Reshaping a minibinder against Lactobacillus PTS Man IIA

The target was PTS Man IIA from Lactobacillus, a component of a mannose-family phosphotransferase system for sugar uptake. The site is a largely helical surface where hydrophobic side chains lie beside glutamates, adjoining an acidic C-terminal tail. All structures and binding effects described here were computed, and none has been tested experimentally.

Target sequence: MSNIKLIVVGHGKFASGLQSSLELFVGKKEEHNFIDFTKEMSEIDLQEKISAQVGKEETVIFTDMLGGTPYKEAAKIAYDNENVGVVSGCNLSSLLETTYKEYTSKEALMQDLVNITKETAQVFDKNDLNDESDENDFSDGI

Starting binder, 83 residues: QEVRYLDVLAFFRDLAAELERLRRDGTLTYRSALRAAERLIAEHVAELPPDDPDAVLISDSTLADIVFYFYQRAKSAERRERQ

Computed backbone of the complex, before any changes:
């Protein structure tokens, strides 16, 4: 089974900006998977751009904000298409990790996107720097 | 060299798996993660021409960021399991 299609949609240049960051790590990927919602676009324009990328394959639409216009338009598409799921809170960590993984279903991908997002959104903890002392070269591993 | 041609999807997959193995074995450190990455880079150096879309050019600084990211991800899993 082919990989599950991932479409990133966000306000302004959110999607294209994330594409440029992701490409530093994984090289050039399919450009039609990143859609910007710019101030010149109507909601109908956005819906048409997203719909043009949706076919029969399992698809996840990953949006920048919960409840924003990209999220609402994606939800409408998912309501009418059982092969489409929607996740909000798009970020570089979740895109990076899911690029190399293979998933058996869009549900598995959606859950992993959420898990990675939650696990990598952290407040800086000074004790994490202190834990580096446990990694002394001469201690070799613990 | 500053940049390398890698089969990056295979490299990321194998790096993530190897760091998880080191974590389970109790031997994961940043130094052991670096050593694992060095070995895996050699296995995944692409024999593709530089202009092939499957050959990804990665700078040494970007590669270091990737190794540290995957190392921190593995260490975070260790802490969750211990709590």
């Amino acid at each position: 089974m082919s990989n599950i299609k991932l479409i990133v949609v966000g306000h302004g240049k959110f999607a294209s900006g994330l594409q440029s960051s992701l490409e530093l790590f994984v090289g050039k990927k399919e450009e039609h998977n990143f859609i910007d919602f710019t101030k010149e676009m109507s909601e109908i324009d956005l819906q048409e751009k997203i719909s043009a990328q949706v076919g029969k394959e399992e698809t996840v639409i990953f949006t920048d904000m919960l409840g924003g216009t990209p999220y609402k338009e994606a939800a409408k598409i998912a309501y009418d298409n059982e092969n489409v799921g929607v996740v909000s809170g798009c970020n570089l960590s979740s895109l990076l990790e899911t690029t190399y993984k293979e998933y058996t279903s869009k549900e598995a991908l959606m859950q992993d996107l959420v898990n990675i997002t939650k696990e990598t959104a952290q407040v800086f903890d000074k004790n994490d720097l202190n834990d580096e002392s446990d990694e002394n070269d001469f201690s070799d591993g613990i | 060299q500053e940049v390398r041609y890698l089969d990056v999807l295979a490299f990321f997959r194998d790096l993530a798996a190897e760091l998880e193995r080191l974590r389970r074995d109790g031997t994961l450190t940043y130094r052991s993660a670096l050593r694992a990455a060095e070995r895996l880079i050699a296995e995944h150096v692409a024999e593709l021409p530089p202009d092939d879309p499957d050959a990804v050019l990665i700078s040494d600084s970007t590669l270091a960021d990737i190794v540290f990211y995957f190392y921190q991800r593995a260490k975070s899993a260790e802490r969750r399991e211990r709590q």

The binder met the target mainly through its first and third helices. Each trial introduced mutations into the running best, initially the starting design, and only an improvement replaced it.

Trial 1 made F12E+R31K+F70Y+R79M. In the binder's first helix, F12 lay against target F25, V26, L96 and Y100. Binder F70 touched target Y100, while R31 and R79 formed salt bridges with target D137 and D128, respectively. With these mutations, the predicted hold on the target was essentially unchanged. The binder shifted and both bridges disappeared, but E12 still reached target L96 and Y100, and Y70 added target E97. Gains may have offset losses.

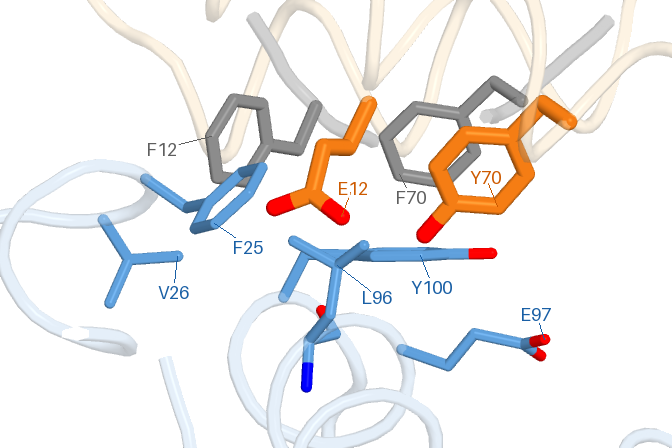
F12E and F70Y near target F25, V26, L96, E97 and Y100, with old side chains gray, new ones orange and target residues blue. Here and below, any dashes link polar atoms that lie close in one sampled model; some don't hold up in repeat predictions, and the text doesn't count them.

Trial 2 made F12M alone, replacing the same ring among target F25, V26, L96 and Y100. With F12M introduced, the predicted affinity rose, and this became the running best. Methionine kept only L96 and Y100, while binder F70 gained target E97. A flexible hydrophobic chain may fit here more comfortably than a rigid ring, even though it touches less.

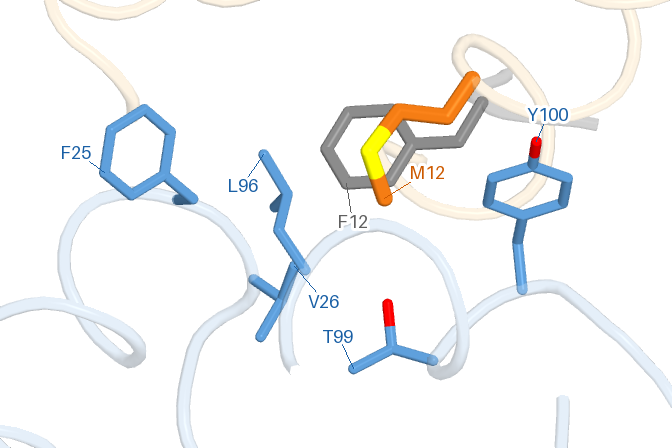
F12M beside target F25, V26, L96, T99 and Y100.

Trial 3 made F70D+R80N in the third helix. F70 rested on target E97 and Y100, and R80 formed a salt bridge with target E119. For this binder, the modeled association was disfavored relative to the running best. D70 only grazed Y100, N80 made no lasting contact, and binder Y69 and R73 no longer packed against E97. Losing a ring and a positive charge while placing a carboxylate near E97 probably suited this acidic surface poorly.

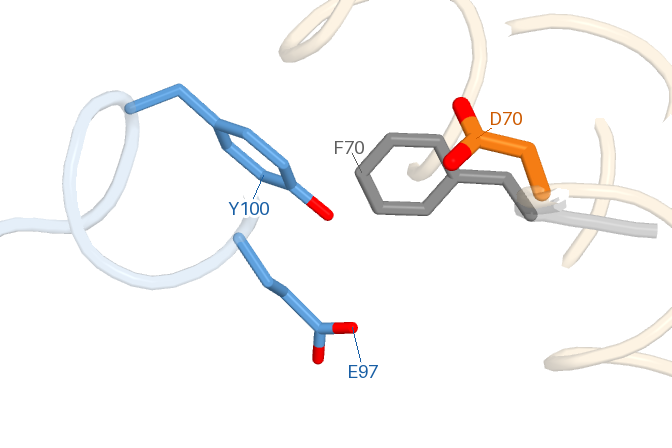
F70D with target E97 and Y100.

Trial 4 made A37L+A64E+V67T. A37, in the second helix, had no regular target contact, whereas A64 and V67 touched the target's terminal I142. With these mutations, the predicted hold loosened. None of the new side chains engaged the target consistently. The polar replacements may have removed a hydrophobic resting place for I142, although L37 could also have disturbed the binder's fold.

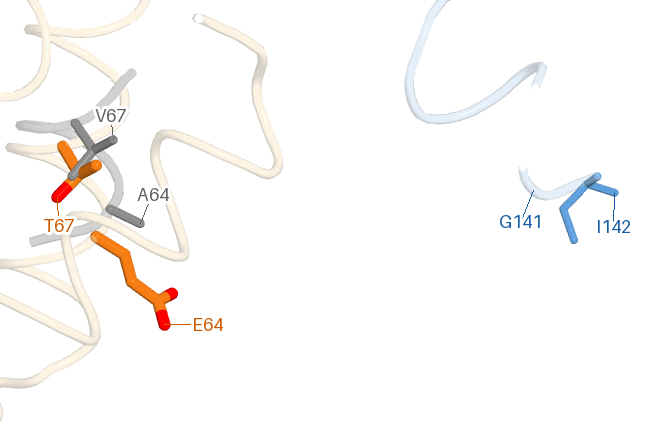
A64E and V67T near target G141 and I142.

Trial 5 made L9I+S76Q. L9, in the first helix, touched target V26, K29, T99 and Y100, and S76, in the third, only brushed target Q122. With the pair introduced, the predicted affinity held steady. Q76 hydrogen-bonded to Q122 and the backbone of target E119, but I9 lost K29, and binder R73 stopped packing against target E97. The new bonds may merely have balanced those losses, and neither mutation was kept.

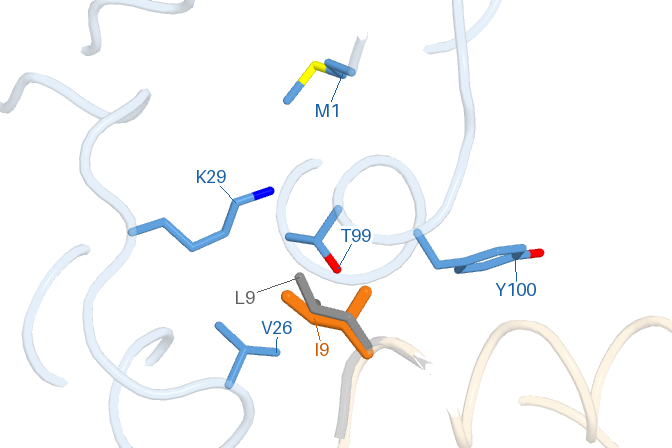
L9I among target V26, K29, T99 and Y100.

Trial 6 made F68L+R73P in the third helix. F68 leaned on target F138, while R73 lay against target E97 and T120 and formed salt bridges with E97 and E119. For this binder, the modeled association was strongly disfavored, and no reliable bound arrangement emerged. Proline is the likelier culprit, since it removes the charge and disrupts helical hydrogen bonding, but it was not tested alone.

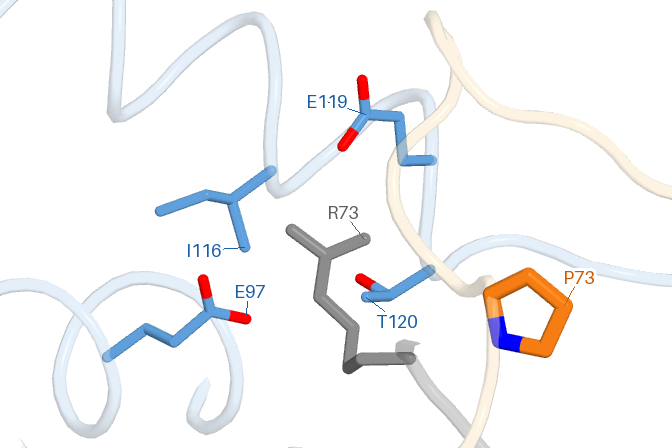
R73P laid onto the earlier design's pose, with target E97, I116, E119 and T120.

Trial 7 made M12F+R31N+Y71R. M12 touched target L96 and Y100, R31 paired with target E135, and Y71 rested on target E132 and F138. With these mutations, the predicted hold loosened. The binder shifted, F12 regained target F25 and V26, and N31 lost the salt bridge. R71 paired with target D131 and hydrogen-bonded to the nearby backbone. Despite these new contacts, undoing the gain from trial 2 probably contributed to the decline.

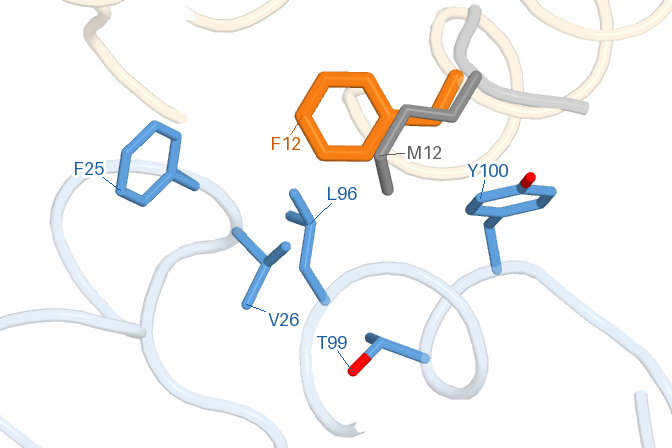
M12F beside target F25, V26, L96, T99 and Y100.

Trial 8 made A16V+T62M+I66L. A16, in the first helix, touched target Y100, and T62 and I66, in the third, both touched target F25. With the three introduced, the predicted affinity rose, and all were carried forward. Each position kept its partner, while M62 also reached target L24 and L66 reached target L96. Fuller coverage of this hydrophobic patch is a plausible reason, though the credit belongs to the set.

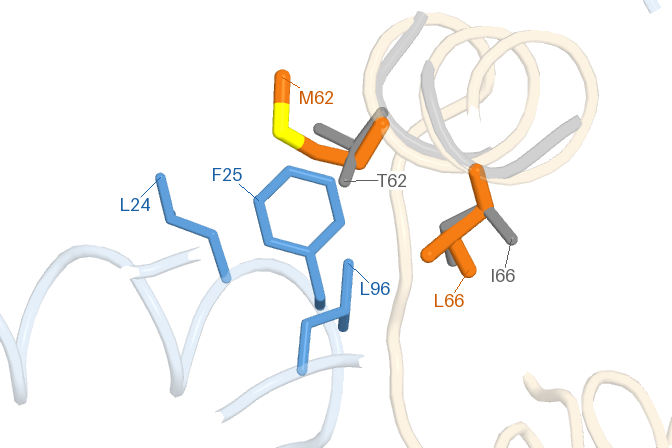
T62M and I66L with target L24, F25 and L96.

Trial 9 made M12A+Y71H. M12 lay against target L96 and Y100, and Y71 now hydrogen-bonded to target D134. For this binder, the modeled association was disfavored relative to the running best. A12 retained only Y100, and H71 lost its hydrogen bond and merely skimmed target E132. Both replacements were probably too short to do their predecessors' work, and a new salt bridge from binder R13 to target E102 did not make up for it.

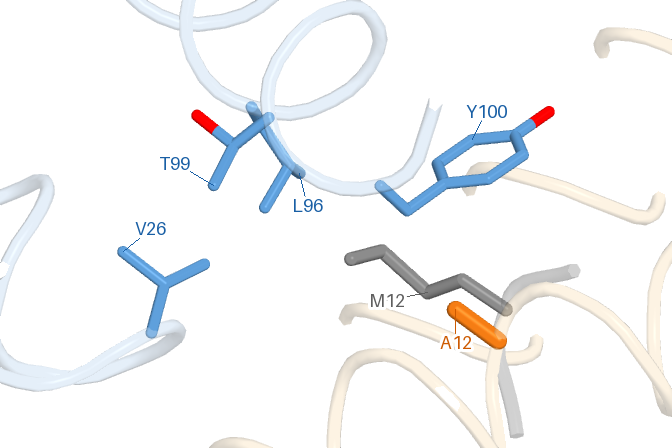
M12A near target V26, L96, T99 and Y100.

Trial 10 made V8I+S76Q. V8, in the first helix, lightly touched target F25 and V26, as S76 did target Q122. With these mutations, the predicted hold was about the same. I8 settled against V26, and Q76 again bonded to Q122 and the backbone of target E119. However, binder L9 lost V26, suggesting that one side chain had simply taken over from its neighbor.

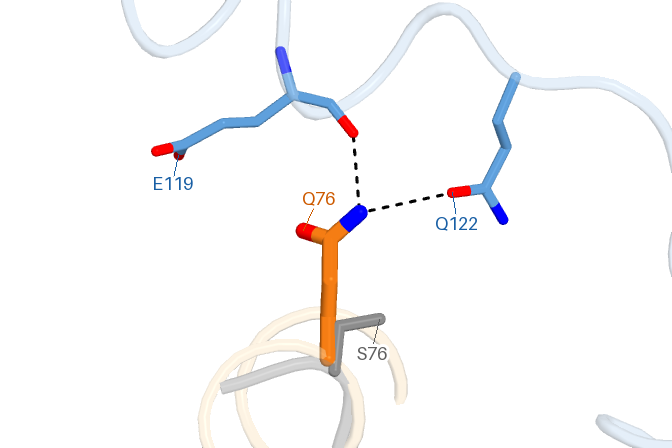
S76Q with target E119 and Q122.

Trial 11 made R4L+D60E, in the first strand and third helix, where neither residue regularly met the target. With the pair introduced, the predicted affinity held steady. The replacements also stayed out of the interface, which probably explains the lack of effect.

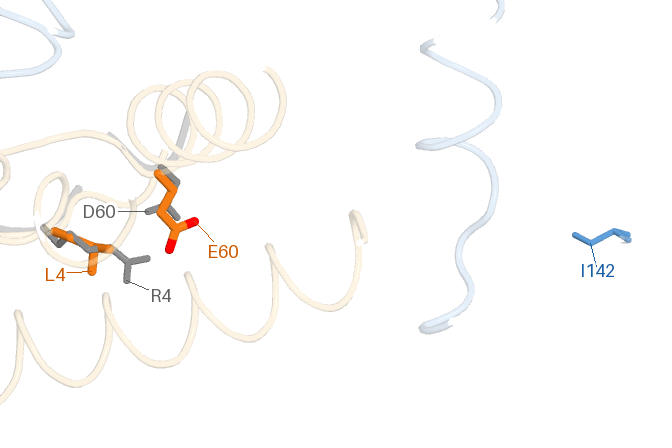
R4L and D60E, with target I142.

Trial 12 made Y30F in the second helix, where the tyrosine rested on target D140. For the binder carrying Y30F, the modeled association was on par with the running best. F30 only grazed target E132 and F138, so neither the hydroxyl nor the D140 contact appeared essential.

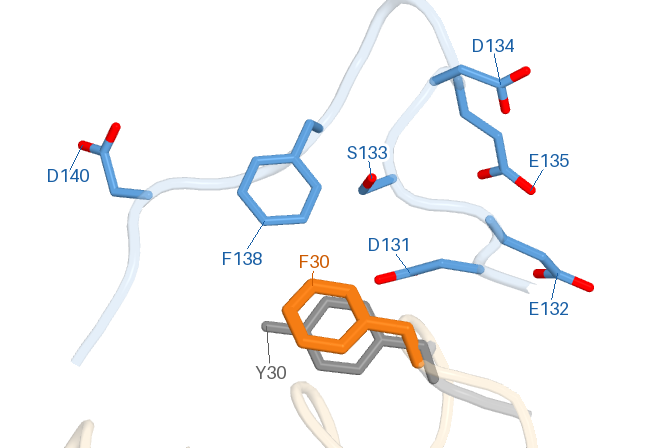
Y30F beside the target tail, including E132, F138 and D140.

Trial 13 made R13I+L63M. R13, in the first helix, brushed target Y100, and L63, in the third, brushed target I142. With these mutations, the predicted hold loosened sharply. I13 still skimmed Y100, and M63 had no lasting partner. Elsewhere, binder L9 lost target V26 and K29, and binder V56 lost target G27. The mutated residues' own contacts do not explain so large a drop, which may reflect altered packing within the binder.

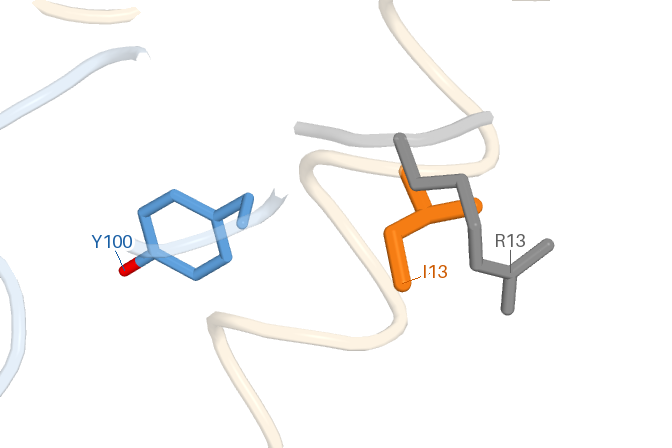
R13I next to target Y100.

Trial 14 made D60E alone, at a position with no regular target contact. With D60E introduced, the predicted affinity held steady. E60 likewise found no partner, and together with trial 11 this suggested that R4L was roughly neutral too.

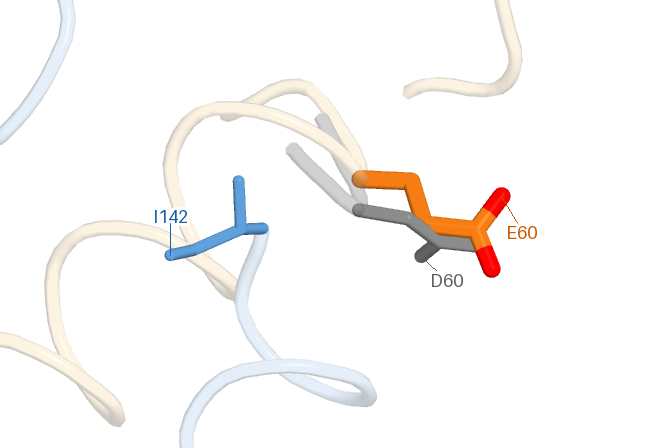
D60E, with target I142.

Trial 15 made Q72L+S76Q in the third helix. Q72 had no persistent target contact, and S76 lay just within reach of target Q122. For this binder, the modeled association was favored over the running best, and both mutations were kept. Q76 formed its familiar hydrogen bonds to Q122 and the backbone of target E119, while L72 showed no consistent contact. Those bonds had brought no net gain in trials 5 and 10, so leucine may have helped, perhaps by stabilizing the helix.

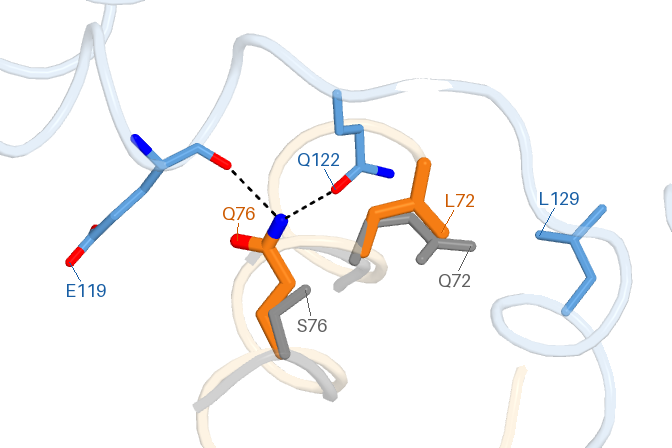
Q72L and S76Q near target E119, Q122 and L129.

Trial 16 made L9I+E20A+S61D+E78Q. L9 touched target V26, K29, T99 and Y100, while the other three did not regularly meet the target. With these mutations, the predicted hold tightened, and all four were carried forward. I9 kept the same partners and the others gained none, so the contacts offer no explanation. A slightly less negative binder might suit this acidic target.

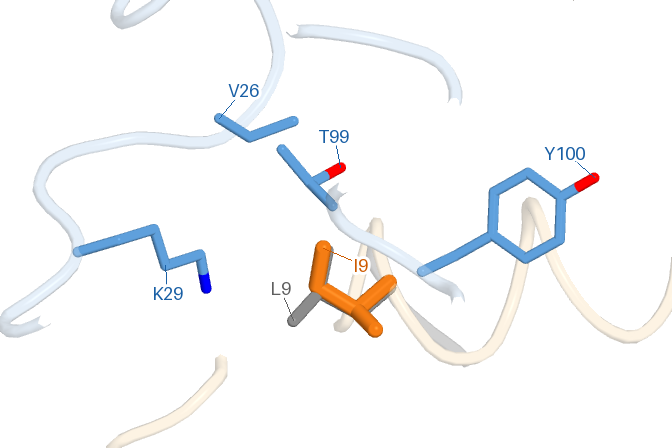
L9I against target V26, K29, T99 and Y100.

Trial 17 made R31S+F70K+Y71N+R80Y. R31 now formed salt bridges with target D134 and D137, F70 lay on target E97 and Y100, Y71 hydrogen-bonded to target D131, and R80 grazed target E119. With the four introduced, the predicted affinity fell. K70 paired with E97 and hydrogen-bonded to Y100, and Y80 still brushed E119, but S31 and N71 let go of the tail. Those losses, and perhaps that of the ring at position 70, apparently outweighed the new bonds.

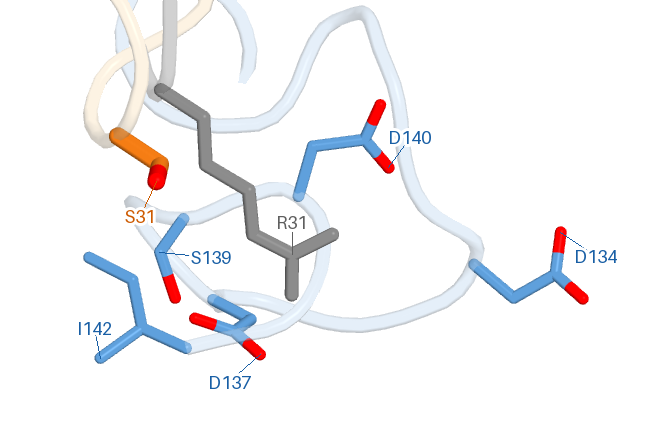
R31S near target D134, D137 and D140.

Trial 18 made Q1S+R4L at the binder's N-terminal end, clear of the interface. For this binder, the modeled association was on par with the running best. Neither new residue engaged the target, so there was probably little to gain or lose.

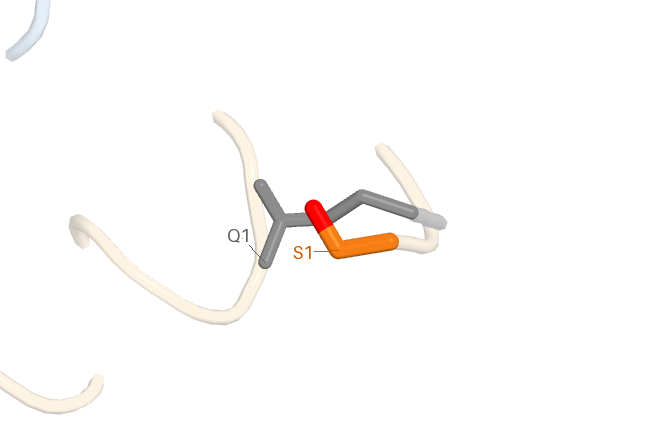
Q1S, with no target residue close enough to be drawn.

Trial 19 made Y69H in the third helix. Y69 lay across target S93, L96, E97 and T120 and hydrogen-bonded to E97. With Y69H, the predicted hold was essentially unchanged. Histidine lost the broad packing but preserved the hydrogen bond, and binder R73 gained packing against E97, which may have compensated. Tyrosine was retained.

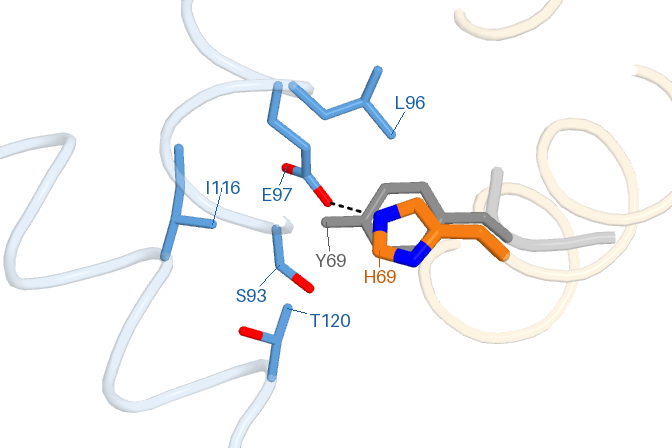
Y69H with target S93, L96, E97, I116 and T120.

The best design overall came from trial 16 and carried L9I+F12M+A16V+E20A+S61D+T62M+I66L+Q72L+S76Q+E78Q. It was predicted to bind far better than the starting design, with a confidently modeled interface.

Final binder: QEVRYLDVIAFMRDLVAELARLRRDGTLTYRSALRAAERLIAEHVAELPPDDPDAVLISDDMLADLVFYFYLRAKQAQRRERQ

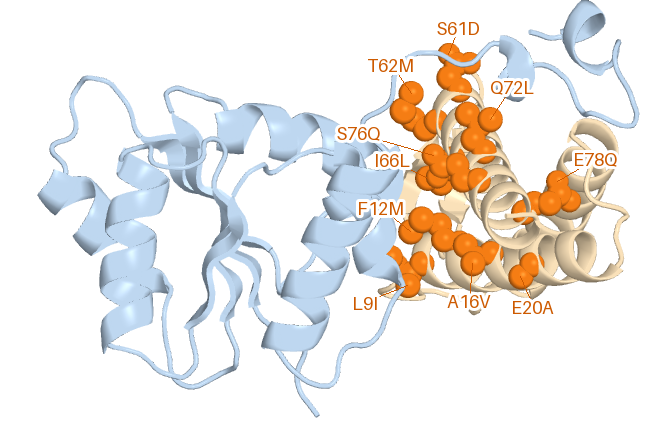
The final complex, with the target pale blue, the binder pale orange and side chains that differ from the start as orange spheres.

Against this target, the predictions favor aliphatic side chains over the hydrophobic patch: binder I9, M12 and V16 around target Y100, and binder M62 and L66 over target L24, F25 and L96. Position 12 has the clearest evidence, since methionine alone outperformed phenylalanine. Beside the patch, they favor an aromatic ring at binder position 70 and a hydrogen-bond donor at 69 facing target E97.

Along the acidic edge, the favored design has R73 bridging target E97 and E119, and Q76, accompanied by L72, reaching target Q122. Binder R31 and Y71 engage the tail, although their changing partners make any single bond there uncertain. The predictions argue against proline in the third helix, aspartate at 70, alanine at 12, polar replacements at 64 and 67, and changing R13 and L63 together, though each of these warnings comes from combined mutations. They also caution against choosing by contacts alone, since several variants gained bonds without improving.